# Designing a nanobody against a Chitinibacteraceae ferredoxin

The target is a ferredoxin from Chitinibacteraceae, possibly one domain of a longer protein, and the starting binder is a nanobody of 112 residues.

Target sequence: MPAVTFVSEKLTSPLTVHGEPGQRLIEVVRDQVSAGTLPMSWRCGQGTCGACVVRLLHEGQPRPVHLSGIERNVLIRIGLMAPSAARDQPDSPELPRLACHVTLDRELFVYF

Starting nanobody: EVQLVESGGGLVQAGGSLRLSCVASGITSKLLSMAWYRQPPGNERDWVATIVLSKTQYADSVKGRFTVSRDNAKNTLYLQMNSLEPEDTATYYCWDHLRRIWGQGTLVTVSS

Here is the predicted structure of the unmutated complex.
């Protein structure tokens, strides 16, 4: 069960929950916001509005991230990614991601 | 305003040791998630080590030789570098994942 730990200055302490392999990160976010445990904004959940921006750190050695065309285009449109940016990106907390385009497979730290 | 200031760099013989410090000022909460990066002369900035909550991770090239640690009472991040080699020559930077700020860097030169 992949652990998801949320880290933010908006939290008194980091929040760890467990997801299912293959689950989208936005589903975990929705559950925790609905439960009142996560002060995070989200809007559409469809990957097009840009309201669910996070930064990620995966457990283990960094692996390259292959962004979907939709995720890349949204990040460009909202000003978080250069129009010339490649779809293959380093897995780094510097890389903005959309929670609705993140699938759980390894332990994950989420910064918001 | 939060600032990160690295120190402890210098000239050292191959096989030697150095301890780098990164002091955070203007901070009102803990240093929960931090990293060290290095930039060899004429090259891009490379990841070295990460400390997040109680977990540490290292690039393969430094594993076993470098140790990252943190003292939240002093708002200080450390990098202990042992068995230094000429290829470790670089400007070393600390990075705060949550606040997305870099330090100004400290130069380490390892001579043969």
């Amino acid at each position: 069960m992949p652990a998801v730990t949320f880290v933010s200055e908006k939290l008194t302490s980091p929040l760890t929950v467990h997801g299912e392999p293959g689950q989208r990160l936005i589903e975990v976010v929705r559950d925790q916001v609905s439960a009142g445990t996560l002060p995070m904004s989200w809007r559409c959940g469809q990957g097009t509005c840009g309201a669910c921006v996070v930064r990620l750190l995966h457990e283990g050695q960094p692996r390259p991230v292959h962004l979907s065309g939709i995720e890349r285009n949204v990040l460009i449109r909202i000003g978080l990614m250069a129009p010339s940016a490649a779809r293959d990106q380093p897995d780094s907390p510097e890389l903005p991601r959309l929670a609705c385009h993140v699938t759980l497979d390894r332990e994950l730290f989420v910064y918001f | 305003e939060v600032q990160l200031v690295e120190s402890g760099g210098g000239l050292v013989q191959a096989g030697g040791s150095l301890r780098l410090s990164c002091v955070a000022s203007g901070i009102t909460s803990k240093l929960l998630s931090m990293a060290w990066y290095r930039q060899p002369p004429g090259n891009e900035r490379d990841w070295v080590a990460t400390i997040v909550l109680s977990k540490t991770q290292y690039a393969d090239s430094v594993k076993g030789r470098f140790t990252v640690s943190r003292d939240n009472a002093k708002n200080t991040l450390y990098l202990q570098m042992n068995s230094l080699e000429p290829e470790d020559t670089a400007t070393y930077y600390c990075w705060d994942h949550l606040r997305r700020i870099w330090g100004q860097g400290t130069l380490v030169t390892v001579s043969s």

Residues are numbered sequentially along each chain, not by an antibody scheme. All structures and binding effects here are computed predictions, not measurements.

The nanobody sits across several strands of the target and their neighboring loops. From CDR1, Leu32 touches target Val7 and Ser33 hydrogen-bonds to target Tyr111. From CDR2, Val52 and Leu53 lie on target Phe109, Lys55 pairs with target Glu107, and Gln57 and Tyr58 hydrogen-bond to the loop holding target Gly60 and Gln61. Framework Trp47 rests on target Pro62. CDR3 spans the target from Pro93 and Glu94 to Val7, Ser8 and Glu9, placing its Arg100 near the like-charged target Arg55.

Each variant is compared with the incumbent, the best design so far. Replacements always refer to the nanobody.

1. What does Ser33His do in CDR1? It ranks far worse, and the starting design remains the incumbent. Serine both hydrogen-bonds to target Tyr111 and lies against it, whereas the histidine variant has no reliable docked position. A ring is probably too bulky for such a close approach.

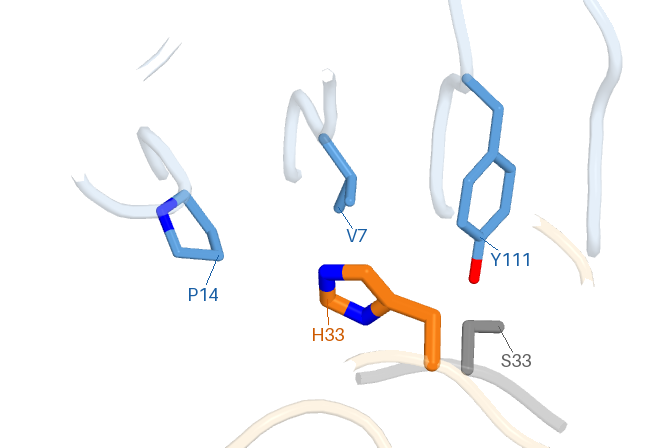
Ser33His near target Val7, Pro14 and Tyr111, with the old side chain gray, the new one orange and target residues blue. Dashes in these pictures mark polar contacts in a single prediction; the text follows the consensus of the predictions, so the two can differ.

2. How does Trp95Arg fare in CDR3? It ranks far better and becomes the incumbent. Tryptophan only rests against target Glu94, while arginine keeps that contact and adds a salt bridge. Nanobody Tyr37 also gains a hydrogen bond to Glu94, though nanobody Gln57 loses its bond to target Gly60. Pairing opposite charges is the likely source of the gain.

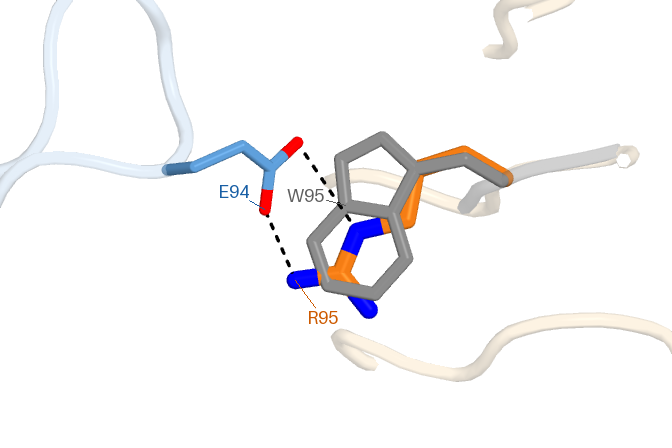
Trp95Arg beside target Glu94.

3. Does Ser29His, in CDR1, make a difference? It ranks about the same and is not kept. Both side chains merely graze target Glu9. The position appears to lie at the rim of the interface, where a larger residue has room but little to engage.

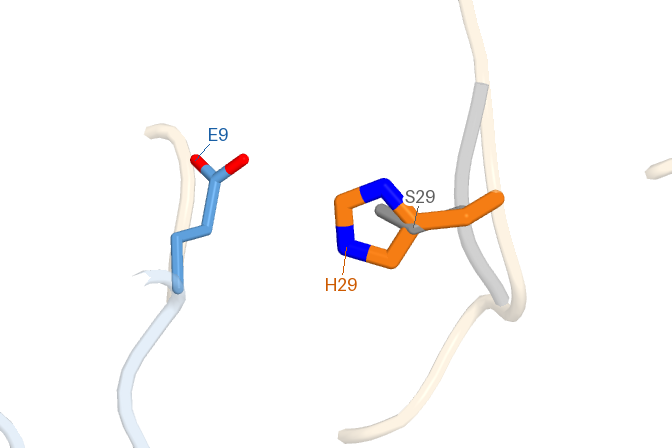
Ser29His near target Glu9.

4. What follows from His97Phe in CDR3? The variant ranks far lower and is dropped. Phenylalanine lies on target Pro93 and Tyr111 just as histidine does. Nearby, nanobody Leu32 and Leu98 gain contacts, while Arg95 stops packing against target Glu94. These shifts hardly explain so large a loss, although histidine's smaller, polar ring may suit the spot better.

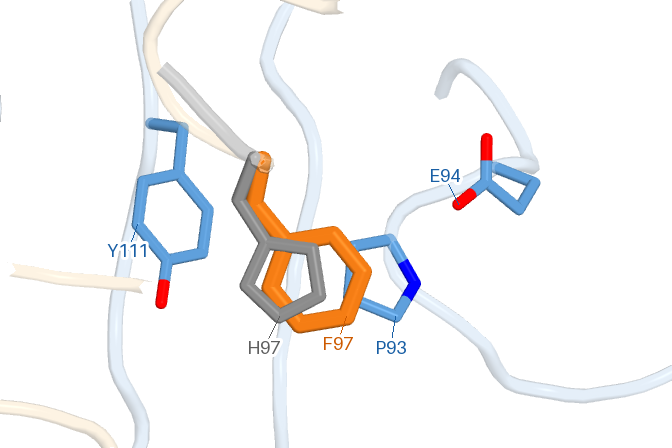
His97Phe with target Pro93, Glu94 and Tyr111.

5. Where does Lys55Phe, in CDR2, leave the design? It ranks better and is carried forward alongside Arg95. Lysine forms a salt bridge with target Glu107 and touches target Phe109. Phenylalanine gives up the bridge but covers target Glu59 and Gly60 as well as Phe109.

   Nanobody Gln57 regains its bond to the Gly60 backbone, and the backbone of nanobody His97 bonds to target Arg55. In exchange, nanobody Tyr37 leaves target Glu94 and nanobody Val52 leaves target Leu57. Broad packing seems worth more here than the charge pair.

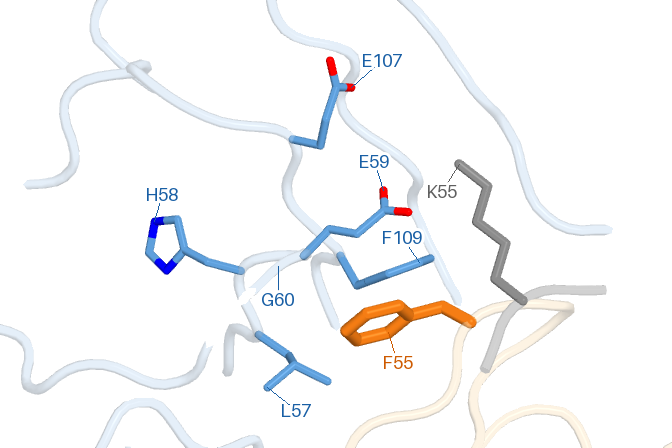
Lys55Phe among target Glu59, Gly60, Glu107 and Phe109.

6. What happens with Arg99Ser in CDR3? It is predicted to destabilize the complex greatly, so Arg99 stays. Arginine forms a salt bridge with target Glu9, which the short, neutral serine scarcely reaches. Nanobody His97 also loses its bond to target Arg55, and Leu98 comes off target Tyr111. A new hydrogen bond from nanobody Lys63 to target Gln61 evidently cannot compensate.

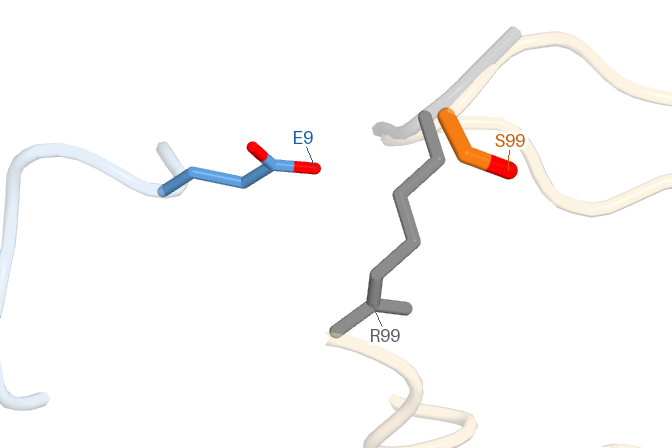
Arg99Ser beside target Glu9.

7. How does Leu98Lys, also in CDR3, compare? It ranks far worse and is set aside. In the incumbent, leucine nestles against target Val7, Ser8 and Tyr111. With lysine, no dependable pose emerges, plausibly because a charge is costly to bury against this largely nonpolar patch.

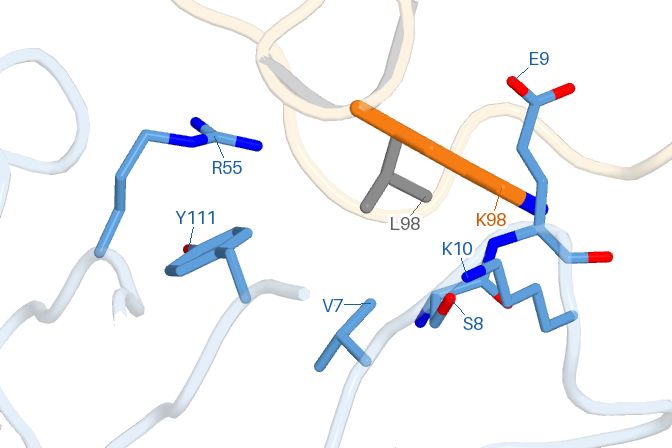
Leu98Lys laid onto the incumbent's pose, with target Val7, Ser8, Glu9, Arg55 and Tyr111.

8. What is the effect of Leu53Asn in CDR2? This variant ranks far lower, and leucine is retained. Leucine lies on target Pro14 and Phe109, while asparagine only brushes Pro14. Hydrogen bonds appear elsewhere, to target Gln61 and Glu94, and the one from nanobody His97 to target Arg55 disappears. A polar amide is probably a poor cover for these nonpolar rings.

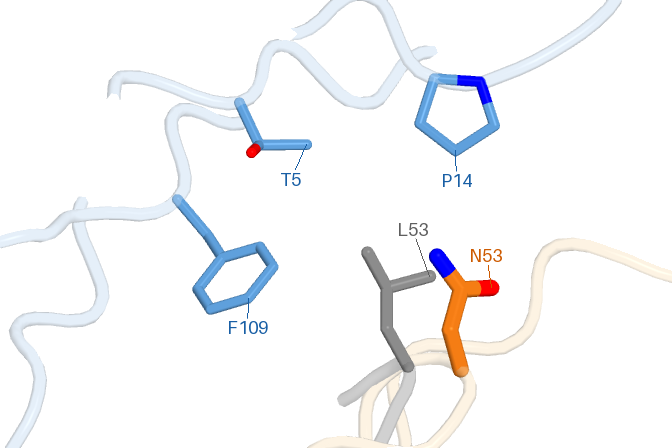
Leu53Asn with target Thr5, Pro14 and Phe109.

9. What about Leu98Ser? It ranks far worse, leaving the incumbent in place. Leucine's fit against target Val7, Ser8 and Tyr111 gives way to a complex that cannot be modelled with confidence. Serine carries no charge, so size and nonpolar surface seem to matter here too.

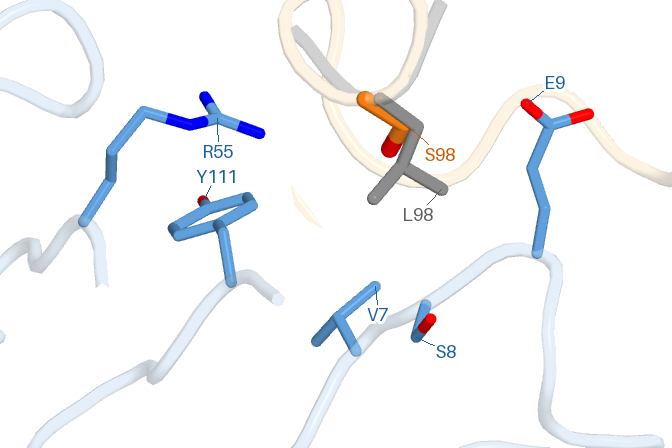
Leu98Ser laid onto the incumbent's pose, with target Val7, Ser8 and Tyr111.

10. How does Val52Pro play out in CDR2? It is predicted to destabilize the complex sharply and is not adopted. Proline keeps valine's contact with target Phe109 and adds target Leu57, and nanobody Tyr37, Thr50 and Tyr58 also gain contacts. However, nanobody His97 and Leu98 both lift off target Tyr111. Proline's constrained backbone may reseat the nanobody at the expense of CDR3.

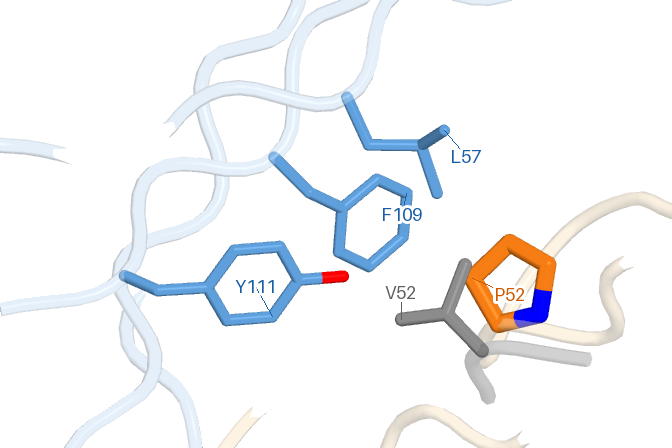
Val52Pro with target Leu57, Phe109 and Tyr111.

11. What does Arg95Tyr bring? It ranks far lower, so arginine stays. Tyrosine touches target Glu94 and hydrogen-bonds to it, but cannot form arginine's salt bridge. Among other shifts, nanobody Leu53 loses contact with target Phe109. A neutral hydrogen bond appears to be a poor substitute for the charge pair.

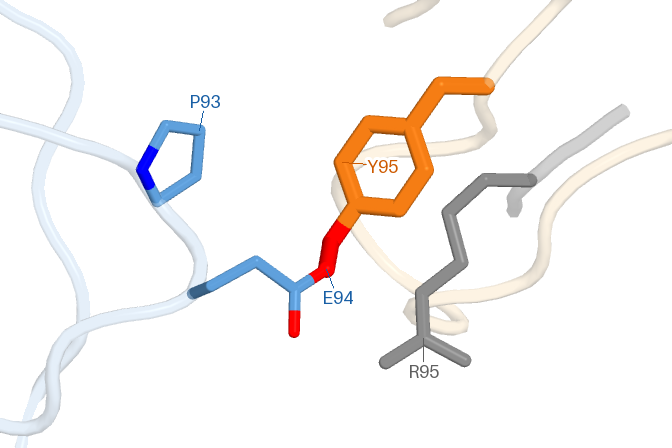
Arg95Tyr with target Pro93 and Glu94.

12. And Arg95Ser? It ranks far worse and is discarded. The salt bridge to target Glu94 disappears, and serine makes only glancing contact. With no other contacts gained or lost, this is particularly clear evidence that the position needs arginine's charge and reach.

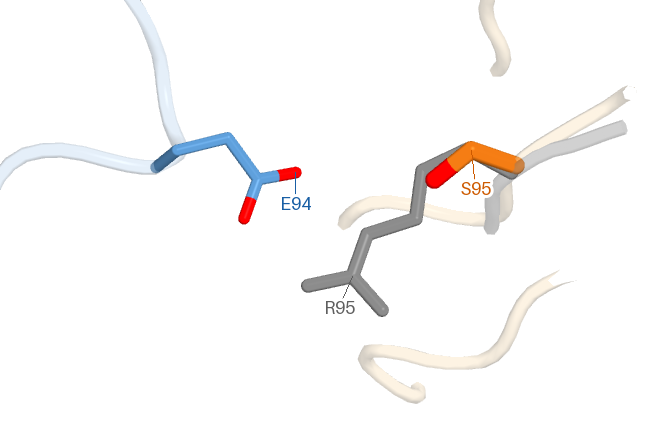
Arg95Ser beside target Glu94.

13. How does the design respond to Leu98Trp? It ranks far lower, and the incumbent stands. Where leucine settles on target Val7, Ser8 and Tyr111, tryptophan leaves the binding position uncertain. Being hydrophobic is apparently not enough, and the broad indole ring may overfill the space.

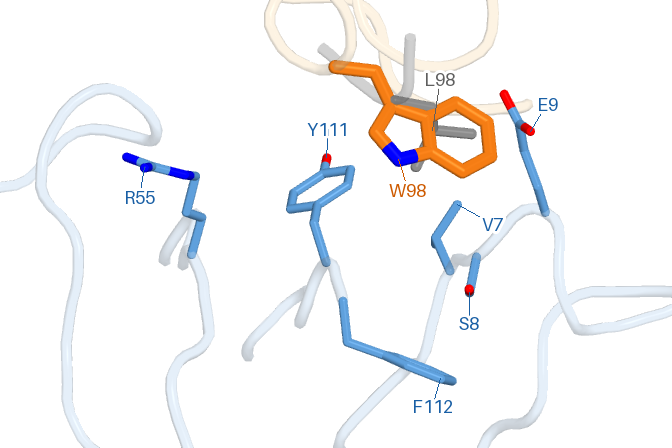
Leu98Trp with target Val7, Ser8, Arg55, Tyr111 and Phe112.

14. What comes of Arg95Trp, which restores the starting residue? It ranks far worse and is not kept. The salt bridge to target Glu94 is no longer possible, and no convincing pose is found. Tryptophan does dock in the starting design, which differs only in having Lys55, so the loss may be harder to absorb once that lysine's bridge is also gone.

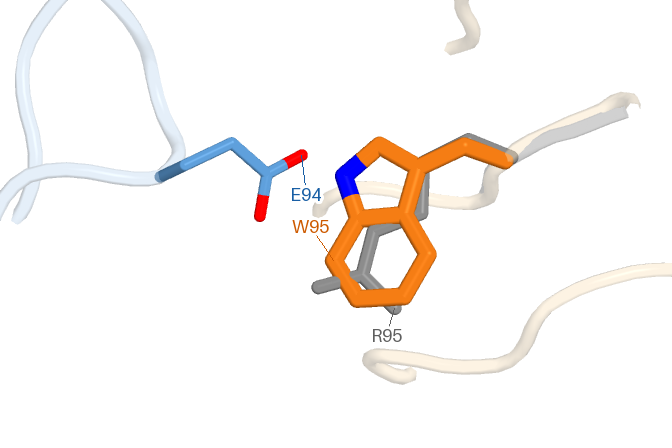
Arg95Trp laid onto the incumbent's pose, beside target Glu94.

15. Where does Leu98Met land? It ranks about level with the incumbent, which keeps its leucine. Methionine preserves the contacts with target Val7 and Ser8 and trades Tyr111 for Glu9. It is nonpolar, flexible and close to leucine in volume, which probably lets it fill much the same space.

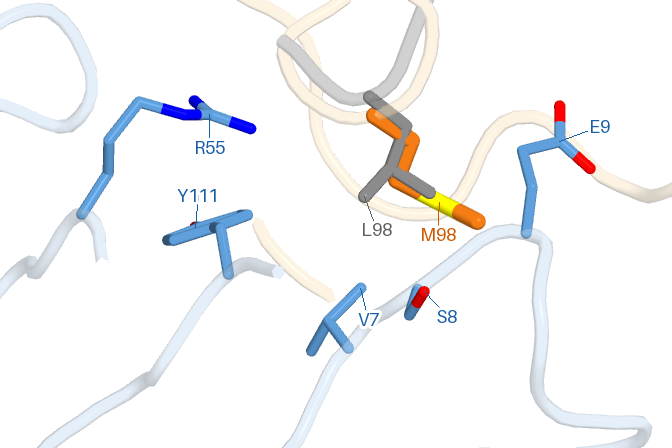
Leu98Met with target Val7, Ser8, Glu9 and Tyr111.

16. What does Gln57Phe do in CDR2? It is predicted to destabilize the complex severely, so glutamine remains. Glutamine hydrogen-bonds to the backbone of target Gly60 and leans on target Pro62, whereas the variant lacks a trustworthy pose. Phenylalanine cannot make that bond, and its ring may crowd the loop.

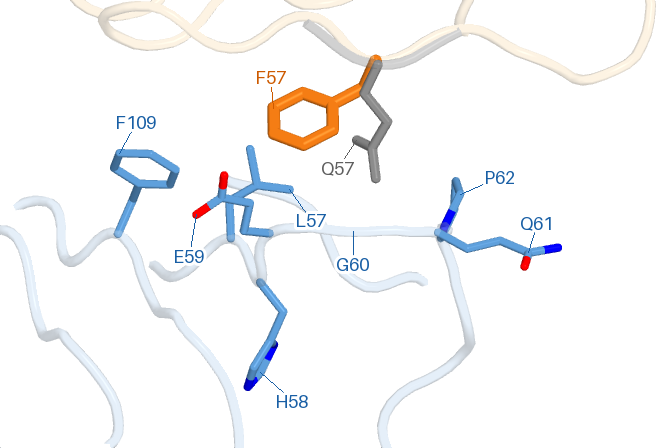
Gln57Phe laid onto the incumbent's pose, with target Glu59, Gly60, Gln61 and Pro62.

17. How does Leu98Val turn out? It ranks far worse and is passed over. Unlike leucine on target Val7, Ser8 and Tyr111, valine holds no consistent contact, and the nanobody shifts position. Its Trp47 leaves target Pro62, Leu53 leaves target Pro14, and His97 loses its bond to target Arg55. Valine is shorter and branches nearer the backbone, so it may fail to reach the patch.

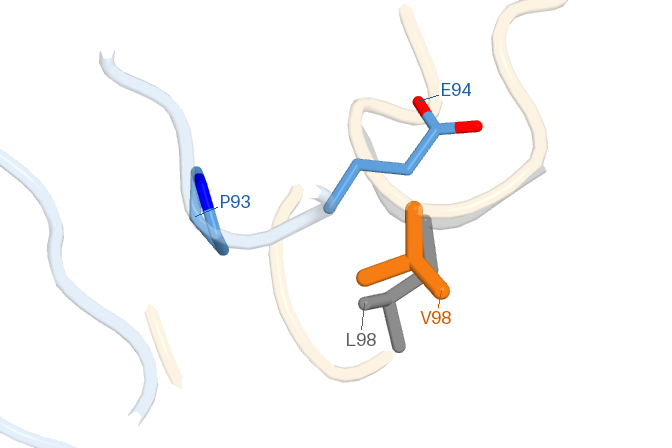
Leu98Val with the incumbent laid onto the new pose, showing target Pro93 and Glu94.

18. What results from His97Ile? It ranks lower, and histidine stays. Isoleucine retains the backbone bond to target Arg55 and the packing on target Pro93 and Tyr111. Nanobody Leu32 loses target Val7, while Tyr37, Thr50 and Leu98 gain contacts. The contacts offer no clear explanation, but as with phenylalanine, a purely nonpolar side chain falls short of histidine.

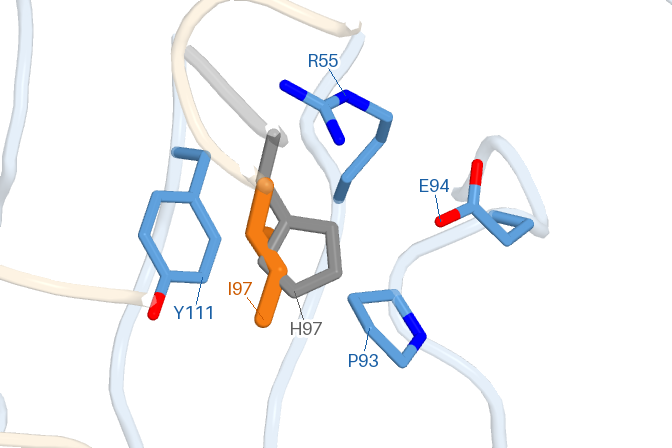
His97Ile with target Arg55, Pro93, Glu94 and Tyr111.

The best design overall carries Lys55Phe + Trp95Arg. It ranks far better than the start, and its interface is predicted with confidence.

Final nanobody: EVQLVESGGGLVQAGGSLRLSCVASGITSKLLSMAWYRQPPGNERDWVATIVLSFTQYADSVKGRFTVSRDNAKNTLYLQMNSLEPEDTATYYCRDHLRRIWGQGTLVTVSS

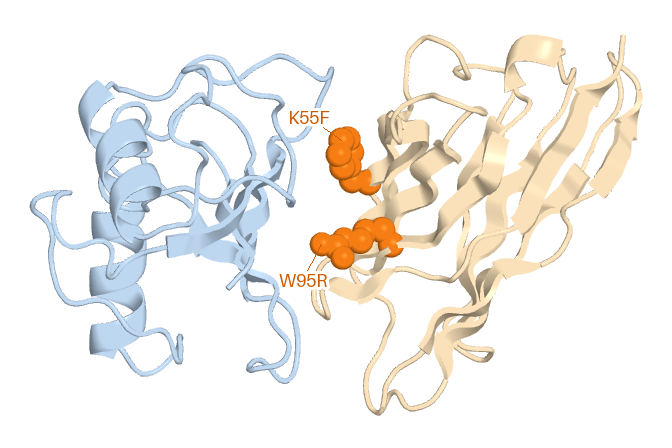
The final complex, with the target pale blue, the nanobody pale orange and the side chains changed by Lys55Phe + Trp95Arg as orange spheres.

For this target, the predictions favor a mostly nonpolar center flanked by charge pairs. Arginines at nanobody positions 95 and 99 meet target Glu94 and Glu9, and every neutral alternative tried ranks far lower. Nanobody position 98 does best with a medium-sized nonpolar side chain, leucine or methionine, against target Val7 and Ser8. Around target Phe109, the favored nanobody residues are Val52, Leu53 and Phe55. Target Tyr111 is best met by the nanobody's small Ser33 and polar His97, and the target Gly60 backbone by a hydrogen bond from nanobody Gln57.

On the nanobody, the predictions argue against the rings tried at 33 and 57, proline at 52, asparagine at 53, nonpolar substitutes at 97, and charged, short or very bulky residues at 98. Position 29 appears to matter little. Extra contacts alone are a poor guide, since several variants gain some and still rank lower.